# Designing a minibinder for an Abiotrophia helix-turn-helix transcriptional regulator

The target, a helix-turn-helix transcriptional regulator from Abiotrophia: MKEVIAHLIKTKRQAQGMTQRALAQGICTQAVISKIEKGTVMPSVELFAKLSSRLALSQEEINQLFHVRNLAQQTIFNQEMRRILEQRDYKALEVVLKRLDPTQLAGDDVYYYQWLQAVNDYSLSQDVESYRSRLEKLLDQVAGLPALYCQVLASMGLLNMDLEAYQVARSYYETILVRLDSLEDCRFKMRVYYRLAEICLAMNDQEAAYHYYSEALEVAKAAESFYLLGLTYLGLTKLLENQAMIEEARTACQKALQVFELEGAESGANQARWVLNRLKNQN

The starting binder: SRREAERKVREFLRFILSVLEAMESESLEERRDNFQWLLRQFEDFFRENSLNRELLESLHEQVRRARKQVNDDVNRRIFQRIMDRIERFLS

Here is the predicted structure of the unmutated complex.
């Protein structure tokens, strides 16, 4: 969100030939404008309203900005549905979809429903070719819906990861990456970076894998989130071990274990303990 | 030595079973992620240890028995992928 506002303000100010000082005059300091345009500060509603007026933002531009924020809470793809999909709780998915009346869906929700139905049908049939075909058709239809477009790309990426088609999976996630800064869902951002790192690790692209694990850590720190953090440290452990950096690998693995123990994630904790014991016997 | 290799296989099997047991209470996404890591641990184990065919067949049989006791289709598929990896090393 901060990035979307930053881009909008900077673009509109520059298009009018206006300096940051001129934009700030009588509203705030130039330093505040600079921070807003760098995406480091979120303006208050009151501050944004004054800036919007001076920049002559149209009501549709303002509505587009708030629509992006509100879309995540007003569509059938809400916070609850995101959690269902993150956990791949296909029984809960099926229950929610059966309660929807597709004839009552309007706007973007028609396409969200089609995507979610494709995911659900695949969980039941395991029909790879039908699923691929439905997702490909959706990509053509939803290119103008950035959030859904990225979700459909992620579904294609995950499908190809499950098929061990890592080059194809990487291509889908890299297409998301170009658009990642415009998305507000930080857990989705962490998942995209984590999946890219995992794909690169499987492909033996160690430099890219390290980069993407590092990006996942940065998003997790900024969001103060433990989501995928333990697995990310486990991935860094593997990369450091591959480079014979055994002490650094032990340190990363200890961090993975600490995160898994804090979360009560016993599978991850057991794996971190196994790796740590193995590294303990190496110098 | 053969005795050391047998001990390492038993420890690895115990580790595998502990992870798979813990997965039964996890979401399917958590299971998928932990499964991918478990496969990497499996590959590391075989690369670092020179296991003879008899030990690989013993490991395969023990994983097969554990798979038959699983009530969950997702976990059953995870066990099958592990068995397929062992079979790849046997071939």
């Amino acid at each position: 969100m901060k990035e979307v506002i930053a881009h909008l303000i900077k673009t509109k100010r520059q298009a009018q030939g206006m300096t940051q000082r001129a934009l700030a005059q009588g509203i705030c300091t130039q330093a505040v404008i600079s921070k807003i345009e760098k995406g480091t500060v979120m303006p208050s509603v009151e501050l944004f309203a004054k800036l919007s007026s001076r920049l002559a933002l149209s009501q549709e531009e303002i509505n587009q900005l708030f629509h992006v924020r509100n879309l995540a809470q007003q569509t059938i793809f809400n916070q609850e549905m995101r959690r269902i999909l993150e956990q791949r709780d296909y029984k809960a998915l099926e229950v929610v979809l059966k309660r929807l009346d597709p004839t009552q869906l309007a706007g973007d929700d028609v396409y969200y429903y089609q995507w979610l139905q494709a995911v659900n049908d695949y969980s039941l049939s395991q029909d790879v070719e039908s699923y691929r075909s439905r997702l490909e058709k959706l990509l053509d239809q939803v290119a103008g819906l950035p959030a859904l477009y990225c979700q459909v790309l992620a579904s294609m990426g995950l499908l190809n990861m499950d098929l061990e088609a890592y080059q194809v999976a990487r291509s889908y996630y890299e297409t998301i990456l170009v658009r990642l800064d415009s998305l507000e869902d930080c857990r989705f951002k962490m998942r995209v970076y984590y999946r890219l790192a995992e794909i690169c690790l499987a492909m033996n692209d160690q430099e890219a894998a390290y980069h993407y694990y590092s990006e996942a850590l940065e998003v997790a720190k900024a969001a103060e989130s433990f989501y995928l953090l333990g697995l990310t440290y486990l991935g860094l452990t593997k990369l450091l071990e591959n480079q014979a950096m055994i002490e650094e690998a032990r340190t990363a693995c200890q961090k993975a274990l600490q995160v898994f123990e804090l979360e009560g994630a016993e599978s991850g904790a057991n794996q971190a303990r196994w790796v740590l014991n193995r590294l303990k016997n190496q110098n | 030595s053969r005795r050391e290799a047998e001990r390492k296989v038993r420890e690895f099997l115990r580790f595998i079973l502990s992870v798979l047991e813990a997965m039964e209470s996890e979401s399917l996404e958590e299971r998928r992620d932990n499964f991918q890591w478990l496969l990497r641990q499996f590959e590391d184990f075989f690369r670092e240890n020179s296991l003879n065919r008899e030990l690989l067949e013993s490991l395969h049989e023990q994983v097969r028995r554990a798979r038959k006791q699983v009530n969950d289709d997702v976990n059953r598929r995870i066990f099958q992928r592990i068995m397929d990896r062992i079979e790849r090393f046997l071939s």

All structures and binding outcomes here were computed, not measured.

## 1. V19S/E26K/R47S

Binder V19, in helix 1, lay against target S267 and Q271, loop residue E26 hydrogen-bonded to S267, and R47 sat near the like-charged target K238. Under this candidate, interaction with the target was predicted to be strongly disfavoured. No reliable pose emerged. Disturbing the contacts around S267 may have been responsible, although no mutation was tested alone.

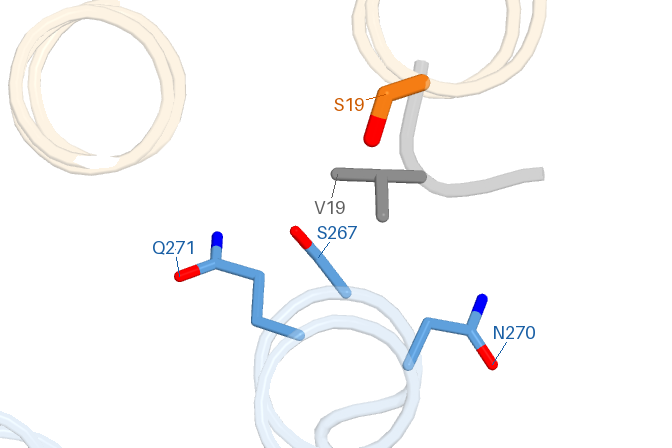
V19S near target S267, N270 and Q271, with the old side chain gray, the new one orange and target residues blue. Only one of the repeated predictions is pictured each time, with dashes for its possible hydrogen bonds; the text goes by what most predictions agree on, which may be fewer bonds.

## 2. E29P/L38I/R81H

In binder helix 2, E29 made a backbone hydrogen bond with target Q87 and a salt bridge with R195, while L38's backbone bonded to target Q271. Helix 4's R81 paired with target E164. These mutations produced much weaker predicted binding, with no dependable pose. Proline lacks both a charge and a backbone NH, so it plausibly suited position 29 poorly, but either other change could have contributed.

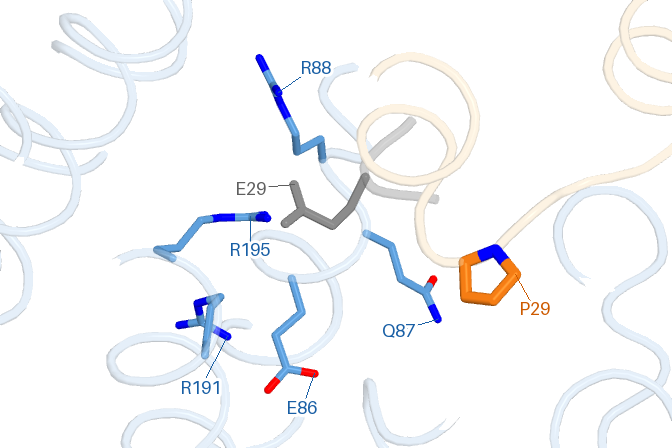
E29P, laid onto the parent's pose, near target Q87, R88 and R195.

## 3. L38I

This candidate changed only L38, whose backbone bonded to target Q271. Predicted recognition was far poorer than in the parent sequence, and the binder could not be placed reliably. The contacts did not explain this, since isoleucine has the same backbone. Its β-branched side chain may have unsettled helix 2.

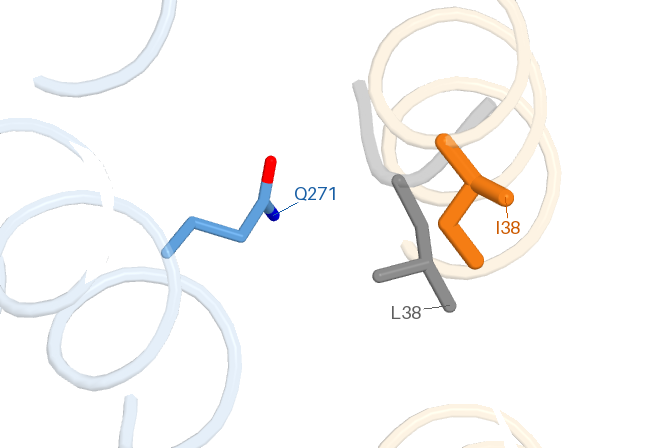
L38I beside target Q271.

## 4. S27L/R32K/R40N

Binder loop residue S27 touched target Q87. In helix 2, R32 and R40 formed salt bridges with target D162 and E198, and touched L158 and L201, respectively. Interaction was computed to be heavily disfavoured, and the pose was uncertain. Shortening both arginines may have cost useful contacts, though their effects could not be separated from that of S27L.

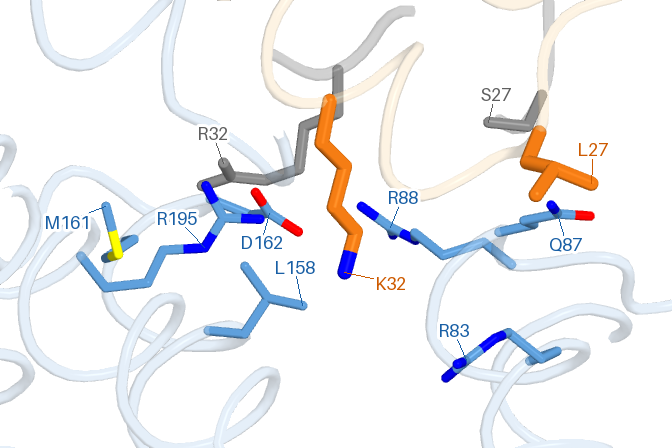
R32K and S27L, laid onto the parent's pose, near target Q87, L158 and D162.

## 5. R40Y

Binder R40 paired with target E198 and rested against L201. The mutation produced much tighter predicted binding, and this candidate became the parent sequence. Y40 kept the L201 contact and added target K238. Elsewhere, binder S18 gained a hydrogen bond to target N270, while binder R85 lost its salt bridge to E164. An aromatic ring probably suited the leucine and the lysine's hydrocarbon stem, and it removed a positive charge near K238.

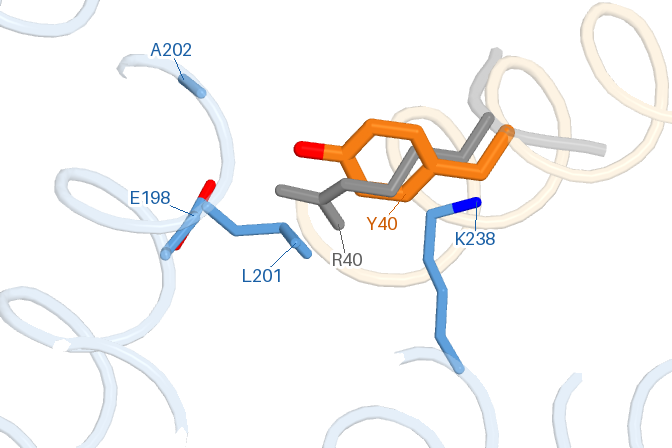
R40Y among target E198, L201, A202 and K238.

## 6. S25T/S27T/Q69E

Of these binder loop residues, only S27 consistently touched the target, at Q87. Predicted recognition was about equal to that of the parent sequence, which was retained. T27 still met Q87, and neither T25 nor E69 found a lasting partner, consistent with the lack of effect.

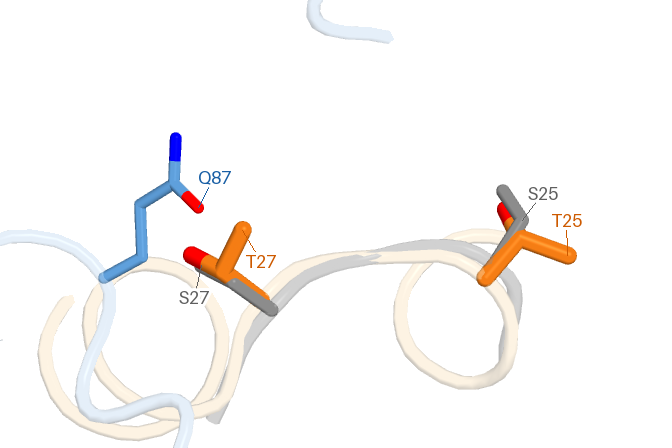
S27T and S25T, with target Q87.

## 7. R32N/W37Y/L38S

Binder R32 now bridged target D162 and E198. W37 hydrogen-bonded to target Y194 and lay across L234, G235 and K238, while L38's backbone bonded to Q271. Interaction was predicted to be sharply disfavoured, with no trustworthy pose. Losing a charge and shrinking two hydrophobic side chains probably stripped helix 2 of support, but the individual costs were unknown.

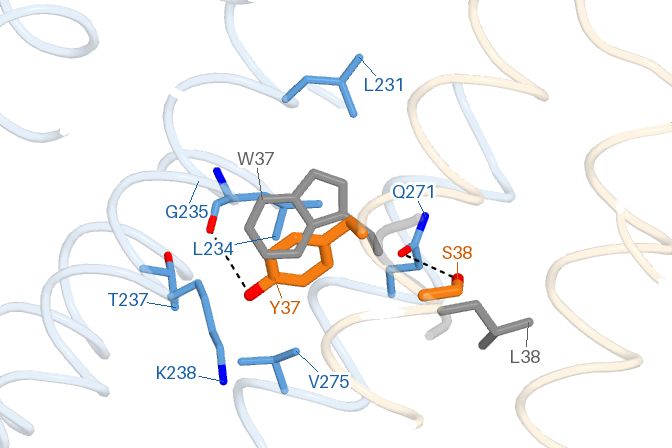
W37Y and L38S near target L234, G235, K238 and Q271.

## 8. S27T

Binder S27, next to target Q87, was changed alone. The mutation left predicted binding essentially unaltered, and the parent sequence stayed. T27 maintained the contact, and binder V19 picked up one with target S267. The loop apparently accepted either small hydroxyl side chain.

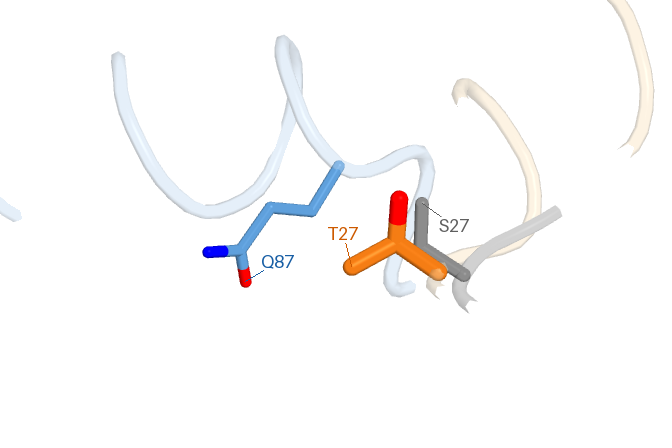
S27T beside target Q87.

## 9. F15Q

Binder F15, in helix 1, nestled against target N270, Q271 and W274. Modelled recognition was far poorer than in the parent sequence, and no convincing pose was found. Flexible, polar glutamine probably could not replace the broad nonpolar face that phenylalanine offered W274.

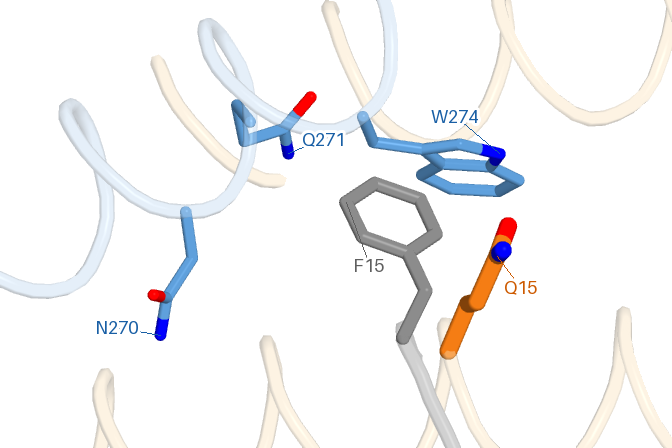
F15Q near target N270, Q271 and W274.

## 10. F12K/F15W/R32M

Binder F12 and F15 both touched target W274, and R32 paired with target D162 and E198. Interaction was computed to be strongly disfavoured, leaving the pose unresolved. Position 15 stayed aromatic, but tryptophan may have been too large. The charge added at 12 or removed at 32 could equally have been the cause.

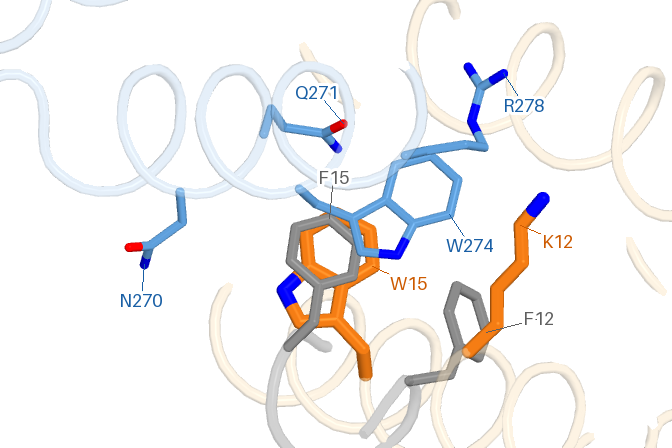
F15W and F12K near target N270, Q271, W274 and R278.

## 11. S27H/E29W/D44W

Binder S27 touched target Q87, and E29 now formed salt bridges with target R88, R191 and R195. Farther along helix 2, D44 paired with target K238 and R278. These mutations produced much weaker predicted binding. H27 lost steady contact, W29 only grazed R88, and W44 leaned on R278. Binder L28 also lost its backbone bond to Q87. Removing acids from these basic patches was a likely cause.

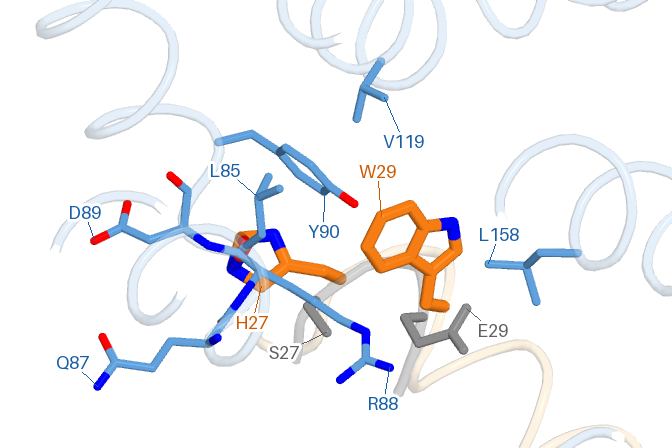
E29W and S27H, with the old binder laid onto the new pose, near target Q87, R88 and Y90.

## 12. S27T/Q41Y/F46M

Binder S27 touched target Q87. In helix 2, Q41 only brushed target Q271, W274, V275 and R278, and F46 had no regular target contact. Predicted recognition was greatly improved over the parent sequence, and all three mutations were carried forward.

Y41 hydrogen-bonded to Q271 and fitted against Q271 and V275. T27 kept its contact, and M46 made none. Binder R64 and K68 also reached target E164, while F15 and S18 lost contacts with N270. Q41Y seemed the likeliest contributor, since S27T alone had changed little, but an indirect effect of F46M remained possible.

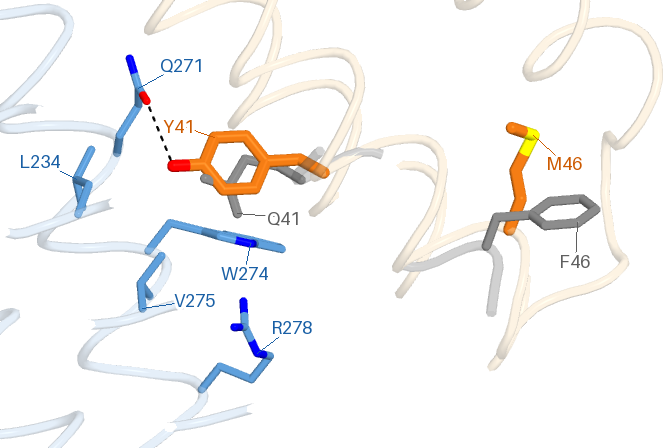
Q41Y and F46M, with target Q271, W274, V275 and R278.

## 13. Y41I

Binder Y41 offered its ring to target Q271 and V275, along with a hydrogen bond to Q271. Under this mutation, interaction was predicted to be heavily disfavoured. I41 touched Q271, W274 and V275 but made no hydrogen bond, and binder R64 lost its salt bridge to target E164. With glutamine and isoleucine both in poorer designs, the site seemed to prefer tyrosine's combination of ring and hydroxyl.

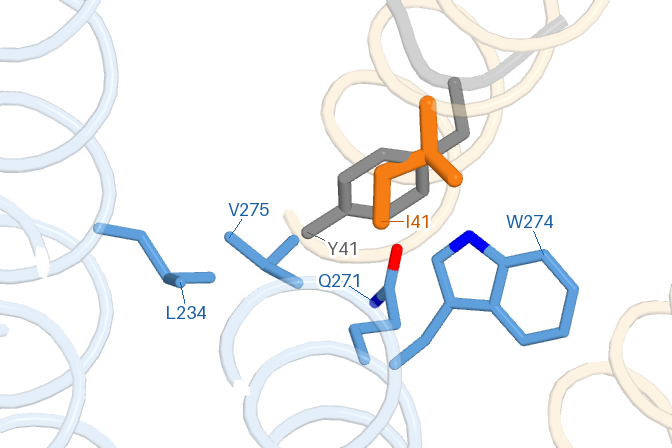
Y41I among target L234, Q271, W274 and V275.

## 14. E29Y

Binder E29 paired with target R88, R191 and R195 and shared a backbone bond with Q87. The mutation produced much weaker computed binding, so the parent sequence was kept. The binder shifted, Y29 hydrogen-bonded to target E263 instead, and binder T27, L28 and Y40 lost contacts. Every candidate lacking this glutamate fared poorly, suggesting that its charge anchored helix 2 among the arginines.

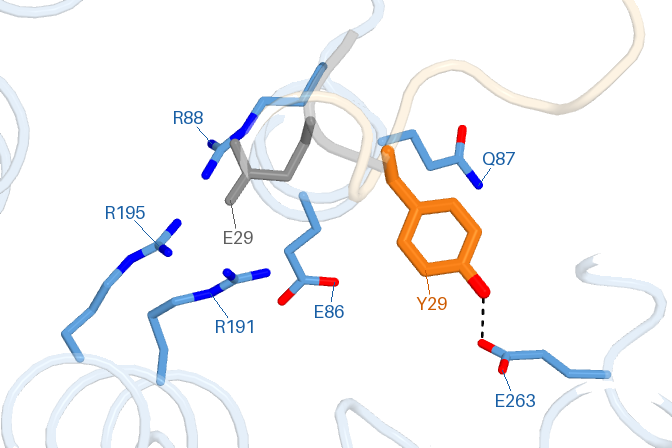
E29Y with target Q87, R88, R191, R195 and E263.

## What the target wants from a binder

Candidate 12 was the best overall, carrying S27T/R40Y/Q41Y/F46M. It had a confidently modelled interface and was predicted to bind far better than the starting design.

Its sequence: SRREAERKVREFLRFILSVLEAMESETLEERRDNFQWLLYYFEDFMRENSLNRELLESLHEQVRRARKQVNDDVNRRIFQRIMDRIERFLS

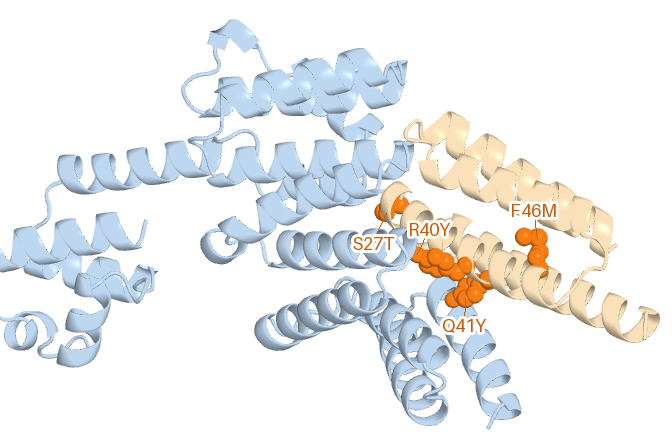
The final complex, with the target pale blue, the binder pale orange and side chains differing from the start as orange spheres.

The predictions favoured an interface centred on binder helix 2: glutamate at 29 for target R88, R191 and R195, tyrosine at 40 against L201 and K238, and tyrosine at 41 against Q271 and V275. They also favoured phenylalanine at 15 in helix 1, beside target W274, and leucine at 38. Serine and threonine both suited position 27.

Binder F12, V19, E26, R32, W37 and D44 also looked worth keeping, though they were changed only in combinations. Respectively, they supplied nonpolar contact with target W274 and Q271, a hydrogen bond to S267, a positive charge for D162 and E198, a large ring over L234 and G235, and an acid for K238.

The predictions argued against bulky neutral residues at 29, glutamine at 15, and isoleucine at 38 or 41.